A binder for this M48 family metallopeptidase from Rhodobacterales faced a problem of mixed chemistry. The site combined helices bearing tryptophan, leucine and alanine, which invited nonpolar contact, with strands and loops presenting charged side chains, histidines and open backbone groups. Covering one kind of surface could not come at the cost of burying unpaired polar atoms on the other.

Target sequence: MAPRLEHWSSHLGVATETWGIRPMKTKWGSCNPDKKIVWLNLELAKKPVRAIEYVLLHELAHLISPRHDERFIKVLDDNMPKWRSIRDELNQYPLAAWEDLQALAR

Starting binder, 86 residues: MSELEIVKKEYSELLDELEEIYENGIETKENLDEAFERLKKITNFLNWEVYFDDDEEELFEEVEDTFDEAKELLKRLYIRYIKKNQ

Predicted structure:
């Protein structure tokens, strides 16, 4: 993940002060734009590369625009035109916290 | 109200609804599926639209704890519903 984070950071012209990997029950990633901290979910490593790339781009784009406004969307559109399809695909993967619930709901 | 507090409130409201279903024994496939869709909707918003500062880590943990409570109760309701309909 580190080389890919460096790639997107360089490409977008942004930098993190801190980044890391942690387990999260509810989020694939997190960005604190004021402190320039990016966290990535430990479970993301099990997902297709396109999903990992999307989460990285998404969280780093918050260093350009903290809100999901037109500026944020333009960053995603310009750098990953199919990002909505990838987001929708990622939303179909169970976070580890609810895998058993999803099986029961079938 | 911060976005994390809004999310925590949404999870708490879902948990309250699930507790009523559980205590009254009124689970149906429909109301459990609606609750699951609501759980997913709140979590998708938290996942993509909400960030938090370092001084909000305790609040985020509280949010994830409330999520866990709602998720675990919904799981118990699905299990009870399935057993009732075997």
């Amino acid at each position: 993940m580190a080389p890919r984070l460096e790639h997107w950071s360089s490409h977008l012209g942004v930098a993190t002060e801190t980044w890391g990997i942690r387990p999260m029950k509810t989020k694939w990633g997190s960005c604190n734009p004021d402190k320039k901290i990016v966290w990535l979910n430990l479970e993301l490593a099990k997902k297709p590369v396109r999903a990992i790339e999307y989460v990285l781009l998404h969280e780093l784009a918050h260093l350009i625009s903290p809100r999901h406004d037109e500026r944020f969307i333009k960053v995603l559109d310009d750098n990953m035109p199919k990002w909505r399809s990838i987001r929708d695909e990622l939303n179909q993967y169970p976070l580890a916290a609810w895998e058993d619930l999803q099986a029961l709901a079938r | 109200m911060s976005e994390l507090e809004i999310v925590k409130k949404e999870y708490s409201e879902l948990l309250d609804e699930l507790e009523e279903i559980y205590e009254n024994g009124i689970e149906t496939k429909e109301n459990l599926d609606e609750a699951f869709e609501r759980l997913k909707k709140i979590t998708n918003f938290l996942n993509w639209e909400v960030y938090f500062d370092d001084d909000e880590e305790e609040l985020f943990e509280e949010v994830e704890d409330t999520f866990d409570e709602a998720k675990e109760l919904l799981k118990r309701l699905y299990i009870r519903y399935i057993k009732k309909n075997q």

All structures and outcomes described here were predicted by computation, and none was checked by experiment. Each round mutated the best binder so far, called the parent sequence, and was judged against it.

The first round changed Val50 to Tyr and Asp53 to Asn in a loop of the binder. The Val50 backbone had hydrogen-bonded to the target's Lys27, and Asp53 had lain near the target's like-charged Asp34. The pair was predicted to hurt binding and was dropped. The variant could not be placed reliably on the target, so the cause remained unclear, although a bulky ring may have disturbed the loop's backbone bond.

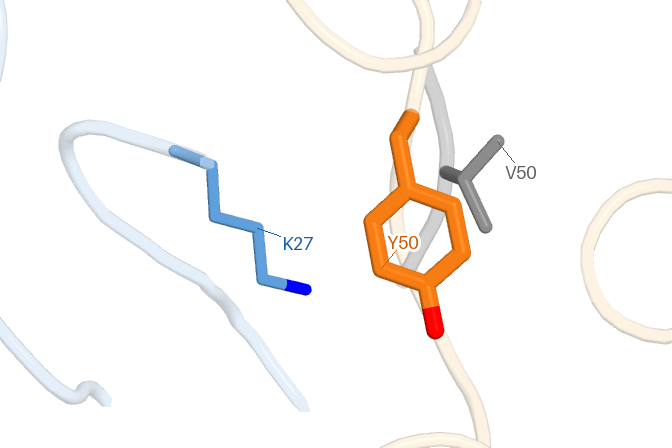
Val50 to Tyr beside the target's Lys27, with the old side chain in gray, the new one in orange and the target in blue. Dashes in these pictures mark polar contacts in a single prediction; the text counts only contacts that most of the models share.

Round two changed Phe36 to Tyr and Lys40 to Tyr in the binder's second helix. Phe36 had rested on the target's Leu101, Gln102 and Ala105, and Lys40 on Trp98. In the model these mutations seemed to help binding, and the variant became the parent sequence. Both tyrosines met Trp98, and Tyr36 kept the earlier partners. The binder's Phe60 and Glu64 also reached the target's Met24, while Lys71 lost its hold on Trp98 and its hydrogen bond to Ala97. Fuller aromatic cover of the tryptophan was a plausible reason, though neither mutation could be credited alone.

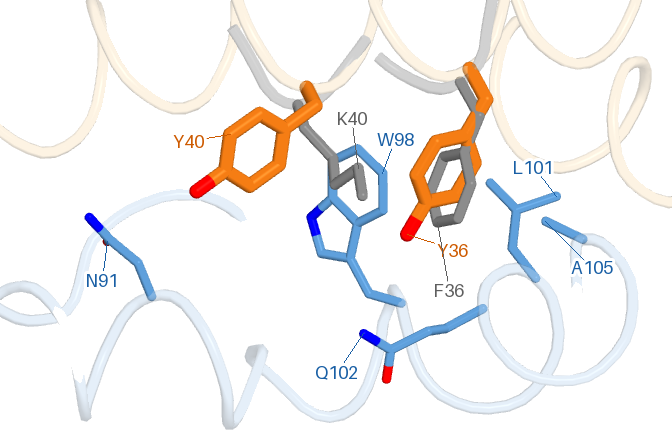
Phe36 to Tyr and Lys40 to Tyr, with the target's Trp98, Leu101, Gln102 and Ala105.

Round three combined Tyr36 to Trp, Phe52 to Tyr and Ile82 to Leu. Tyr36 had spanned the target helix from Trp98 to Ala105, Phe52 had leaned on Lys27, and Ile82 had grazed Leu104. Introduced into the parent sequence, they produced a predicted loss in binding and were discarded. Trp36 retained only Leu101 and Ala105, Tyr52 left Lys27 to brush Ser30 through Asn32, and Leu82 remained marginal. The larger rings apparently fitted less well.

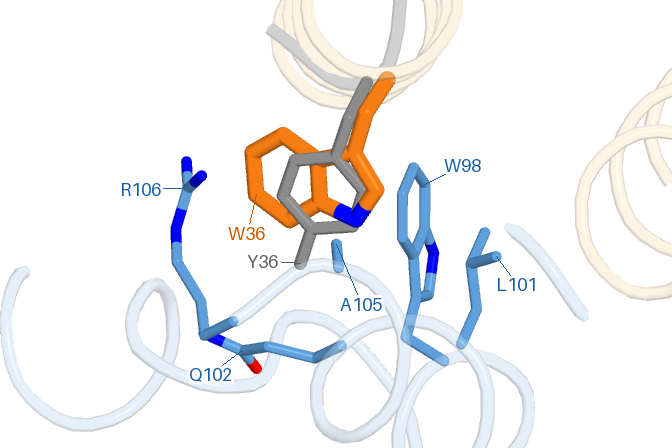
Tyr36 to Trp, with the target's Trp98, Leu101, Gln102 and Ala105.

In round four, Phe52 to Ile replaced the loop ring lying on the target's Lys27, and Phe67 to Tyr altered a third-helix ring set against Lys25, Thr26, Ala97 and Trp98. This amounted to a downgrade in computed binding, and the parent sequence stood. Ile52 merely skimmed Asn32, Tyr67 lost Ala97, and the binder's Thr43 slipped off Trp98. Thinner nonpolar packing probably contributed.

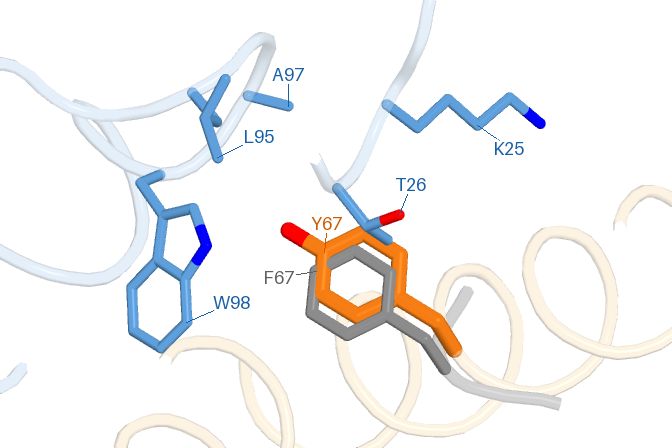
Phe67 to Tyr among the target's Lys25, Thr26, Ala97 and Trp98.

Round five made Tyr36 to Leu, Asp53 to Gly and Lys71 to Ala. The old residues had, respectively, covered the target's Trp98 to Ala105 stretch, neighbored Asp34 and touched Ala97. Against the target, this form was predicted to perform worse than the parent sequence, and it was set aside. Leu36 gave up Gln102 and Ala105, while Gly53 and Ala71 hardly reached the target. Lost packing may have outweighed any relief of charge repulsion.

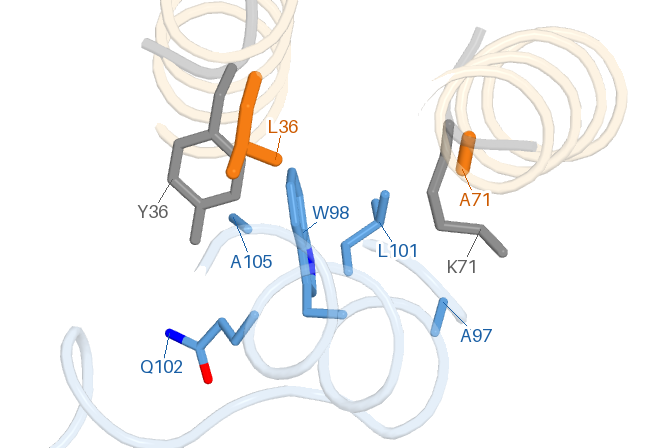
Tyr36 to Leu and Lys71 to Ala, with the target's Ala97, Trp98, Leu101, Gln102 and Ala105.

Round six changed Glu3 to Asp in the first helix and Tyr78 to His in the third. Glu3 had formed a salt bridge with the target's Arg67, and Tyr78 had lain across Leu101, Leu104 and Ala105. The mutations compromised predicted affinity and were not kept. Asp3 found no lasting partner, His78 lost Leu101, and the binder's Tyr36 lost Trp98. A smaller, more polar ring was presumably a poorer cover for the leucines.

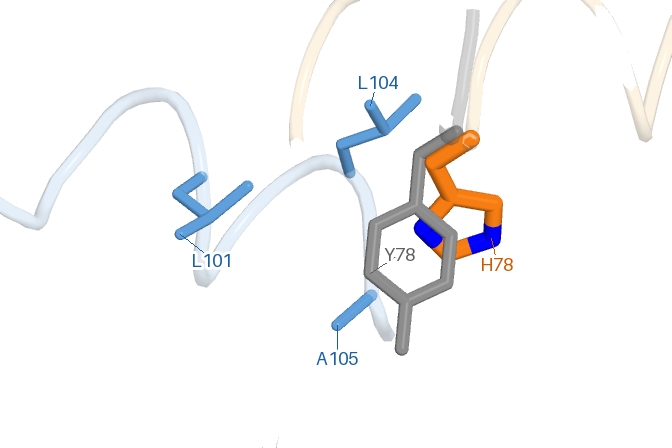
Tyr78 to His, facing the target's Leu101, Leu104 and Ala105.

Round seven concerned Thr43 to His, Glu49 to Leu and Lys75 to Arg. Thr43 had sat against the target's Thr26 and Trp98, Glu49 had hydrogen-bonded to His68, and Lys75 had paired with Asp100 while touching Leu104. The set was predicted to hurt binding badly and was rejected. No trustworthy complex emerged, leaving crowding by His43 and the lost polar group at 49 as conjectures.

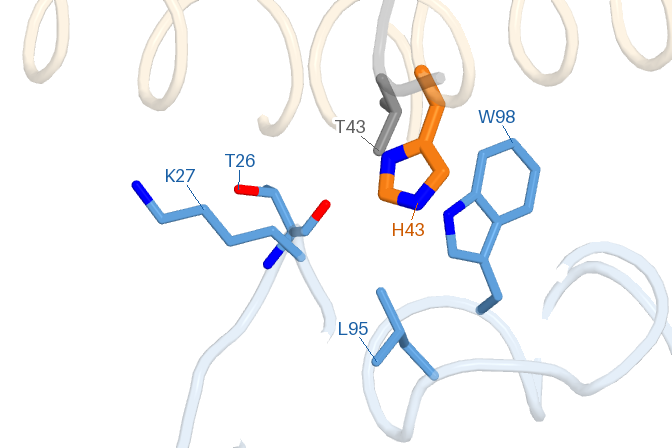
Thr43 to His, with the target's Thr26, Lys27, Leu95 and Trp98.

Round eight paired Thr43 to Gly with Asn47 to Asp. Next to the threonine's seat on the target's Thr26 and Trp98, Asn47 had touched Thr26 and Lys27 and hydrogen-bonded to Lys27 and the Trp28 backbone. Modelled binding seemed to suffer greatly, so the parent sequence remained. The variant's position was uncertain, but glycine tends to loosen helices, and aspartate lacks the side-chain hydrogen bond donor of asparagine.

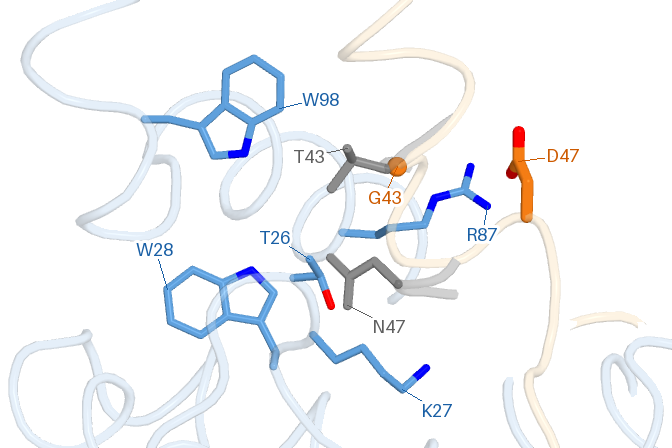
Asn47 to Asp and Thr43 to Gly, laid onto the parent's pose near the target's Thr26, Lys27, Trp28 and Trp98.

Round nine made Leu46 to Tyr and Asp68 to Ser. Leu46 had nestled against the target's Thr26 and Lys27, bonding to the latter through its backbone, and Asp68 had formed a salt bridge with Lys25. Placed in the parent sequence, the pair produced a computed loss in binding and went no further. Without a dependable structure, the effects of added bulk and lost charge could not be separated.

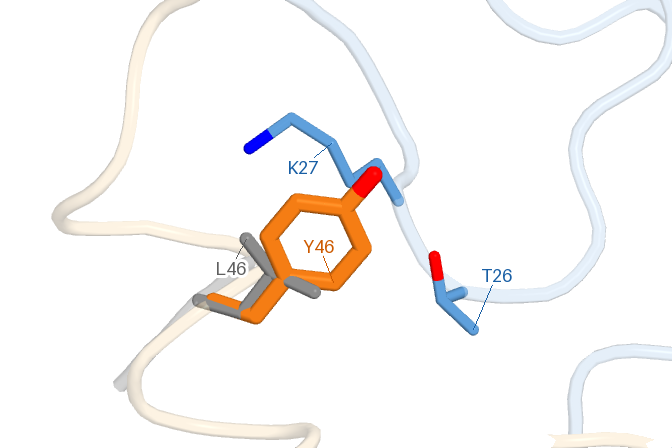
Leu46 to Tyr beside the target's Thr26 and Lys27.

Round ten combined Trp48 to Met, Asp54 to Tyr and Tyr78 to Gln. Trp48 had lodged among the target's Trp28, Tyr54, His58, Arg87 and Leu90, with hydrogen bonds to Asn91 and, through its backbone, His68. The binder's Asp54 had paired with Lys35, and Tyr78 had covered Leu101, Leu104 and Ala105. The result was a severe downgrade in predicted binding, and it was abandoned. No credible arrangement was found. Methionine could reproduce neither the indole's broad face nor its donor, though the other mutations may have mattered too.

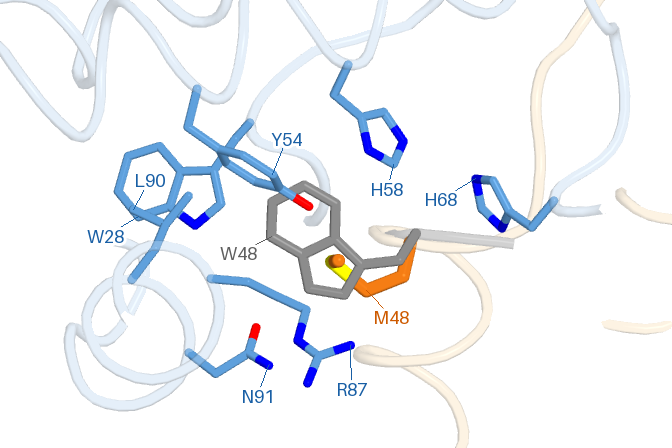
Trp48 to Met, surrounded by the target's Trp28, Tyr54, His58, His68, Arg87, Leu90 and Asn91.

Round eleven changed Lys29 to Leu and Tyr36 to Ile. Lys29 had hydrogen-bonded to the backbone of the target's Ala105, at the end of the stretch covered by Tyr36. This form was expected to bind less well than the parent sequence, which was retained. Leu29 made no persistent contact, and Ile36 held only Leu101. The shorter aliphatic side chains apparently lacked both the donor and the reach.

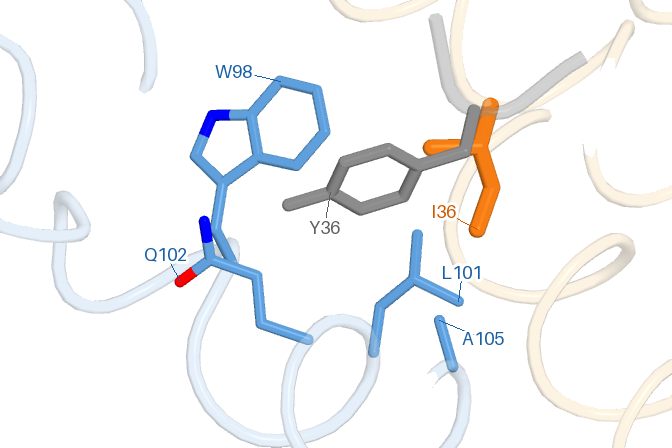
Tyr36 to Ile, with the target's Trp98, Leu101, Gln102 and Ala105.

Round twelve joined Glu3 to Asp with Tyr51 to Gln. Glu3 had paired with the target's Arg67, and Tyr51, in the binder's loop, had rested on Pro33 and Pro66. The mutations greatly boosted predicted affinity, and the variant became the parent sequence. Asp3 again had no stable partner, whereas Gln51 lay against His62 and Pro66 and hydrogen-bonded to the Pro66 backbone. A flexible amide plausibly suited this polar edge better than a ring, although it was never tried alone.

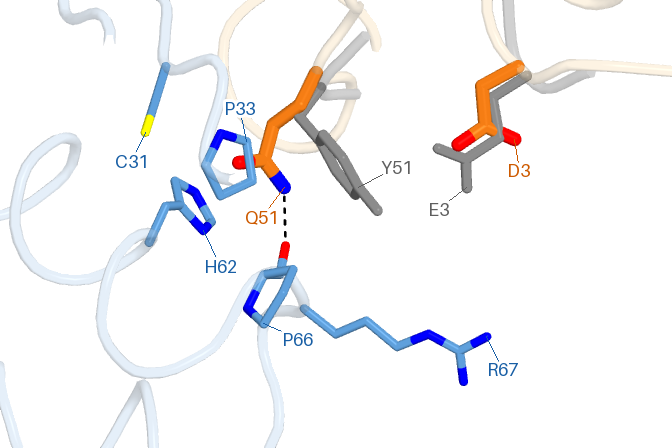
Tyr51 to Gln and Glu3 to Asp, with the target's Pro33, His62, Pro66 and Arg67.

Round thirteen involved Asp53 to Gly, Asp68 to Gln and Lys71 to Val. Asp53 had been near the target's Asp34, Asp68 had paired with Lys25, and Lys71 had touched Ala97. Together they were predicted to help binding, and all were carried forward. Gly53 removed the like-charge pairing, Gln68 lay along Lys25, and Val71 met Leu101. The binder's Gln51 gained a hydrogen bond to His62 and Glu61 a salt bridge to Arg22, while Glu49 lost its bond to His68. Less repulsion and better leucine cover may have combined, since Gly53 had not sufficed in round five.

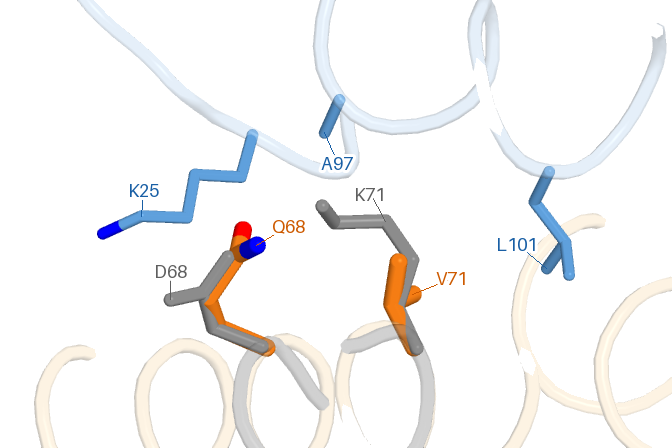
Lys71 to Val and Asp68 to Gln, with the target's Lys25, Ala97 and Leu101.

Round fourteen made Tyr36 to Val, Glu49 to Asp and Glu64 to Ala. Tyr36 had covered Trp98 and its helical neighbors on the target, and Glu49 had touched His68. Glu64 had lain along Met24 through Thr26, hydrogen-bonding to Thr26 and to the backbone there and at Lys25. Computed binding seemed much weaker, and the set was declined. The complex could not be modelled with confidence, but alanine could not have supplied the glutamate's side-chain bonds, and valine offered little cover.

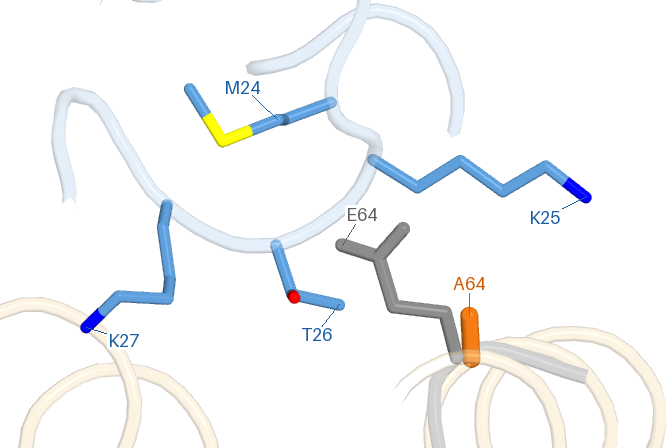
Glu64 to Ala, opposite the target's Met24, Lys25, Thr26 and Lys27.

Round fifteen changed Asn44 to Asp and Glu49 to Lys, where the old residues had brushed the target's Asn91 and leaned on His68, respectively. In the parent sequence they produced a predicted loss in binding and were not adopted. Both contacts persisted, and only the binder's Gln68 left Lys25, so the contacts explained little. The altered charges may have been responsible.

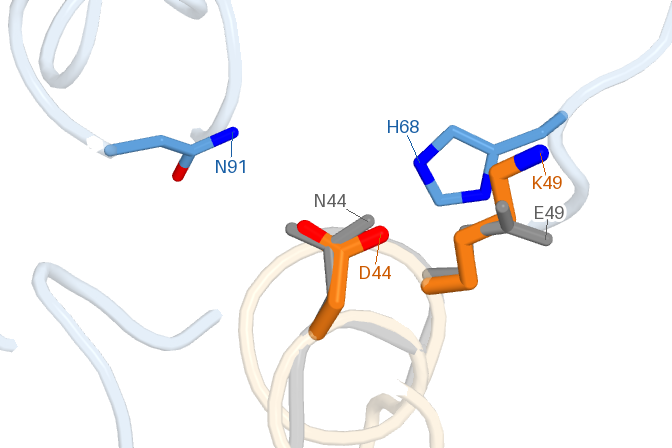
Glu49 to Lys and Asn44 to Asp, with the target's His68 and Asn91.

Round sixteen combined Glu57 to Ala, Glu64 to Gln and Val71 to Leu. Glu57 had paired with the target's Arg22, Glu64 had gripped the Met24 to Thr26 loop, and Val71 had touched Leu101. This proved a steep downgrade in modelled binding, and the parent sequence stayed. Ala57 lost the salt bridge, Gln64 kept the hydrogen bonds but left Met24, and Leu71 added Ala97. Removing negative charge opposite a basic stretch was a likely cause.

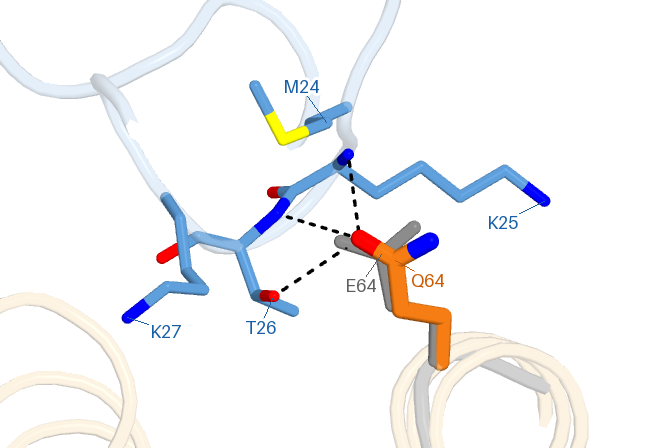
Glu64 to Gln, opposite the target's Met24, Lys25, Thr26 and Lys27.

The best design overall came from round thirteen and was predicted to bind far better than the start. It carried Glu3 to Asp, Phe36 to Tyr, Lys40 to Tyr, Tyr51 to Gln, Asp53 to Gly, Asp68 to Gln and Lys71 to Val. Its complex was modelled confidently, and there Asp3 did pair with the target's Arg67.

Final sequence: MSDLEIVKKEYSELLDELEEIYENGIETKENLDEAYERLYKITNFLNWEVQFGDDEEELFEEVEDTFQEAVELLKRLYIRYIKKNQ

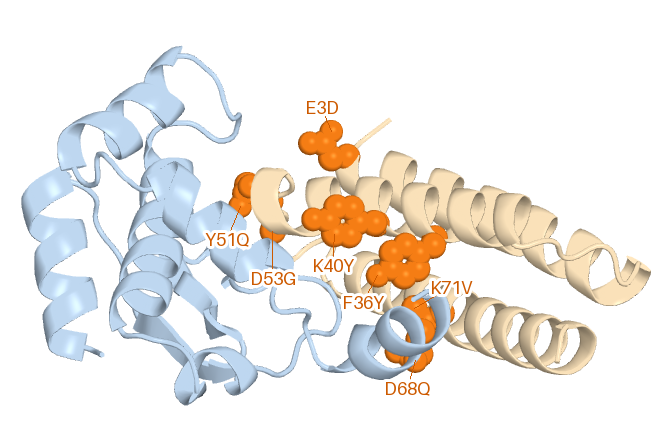
The final complex, with the target in pale blue, the binder in pale orange and side chains differing from the start as orange spheres.

Although mutations were only tried in groups, the predictions favored a consistent division of chemistry. The target helix from Trp98 to Ala105 called for nonpolar cover from the binder's Tyr36, Tyr40, Phe67, Val71 and Tyr78, while the pocket around the target's Trp28 and His58 suited Trp48. The target loop from Met24 to Trp28 favored the close fit of Thr43, Leu46 and Phe52, and hydrogen bonds from Asn47, Glu64 and the backbone at 46 and 50. At the margins, the models preferred glutamine at 51 near the target's His62, acids at 54, 57 and 61 facing its Lys35 and Arg22, and Lys75 facing its Asp100. They counseled against tryptophan or aliphatic residues at 36, smaller polar residues at 78, added bulk at 43, 46 or 50, replacing Trp48 or Glu49, and removing the negative charge at 57 and 64.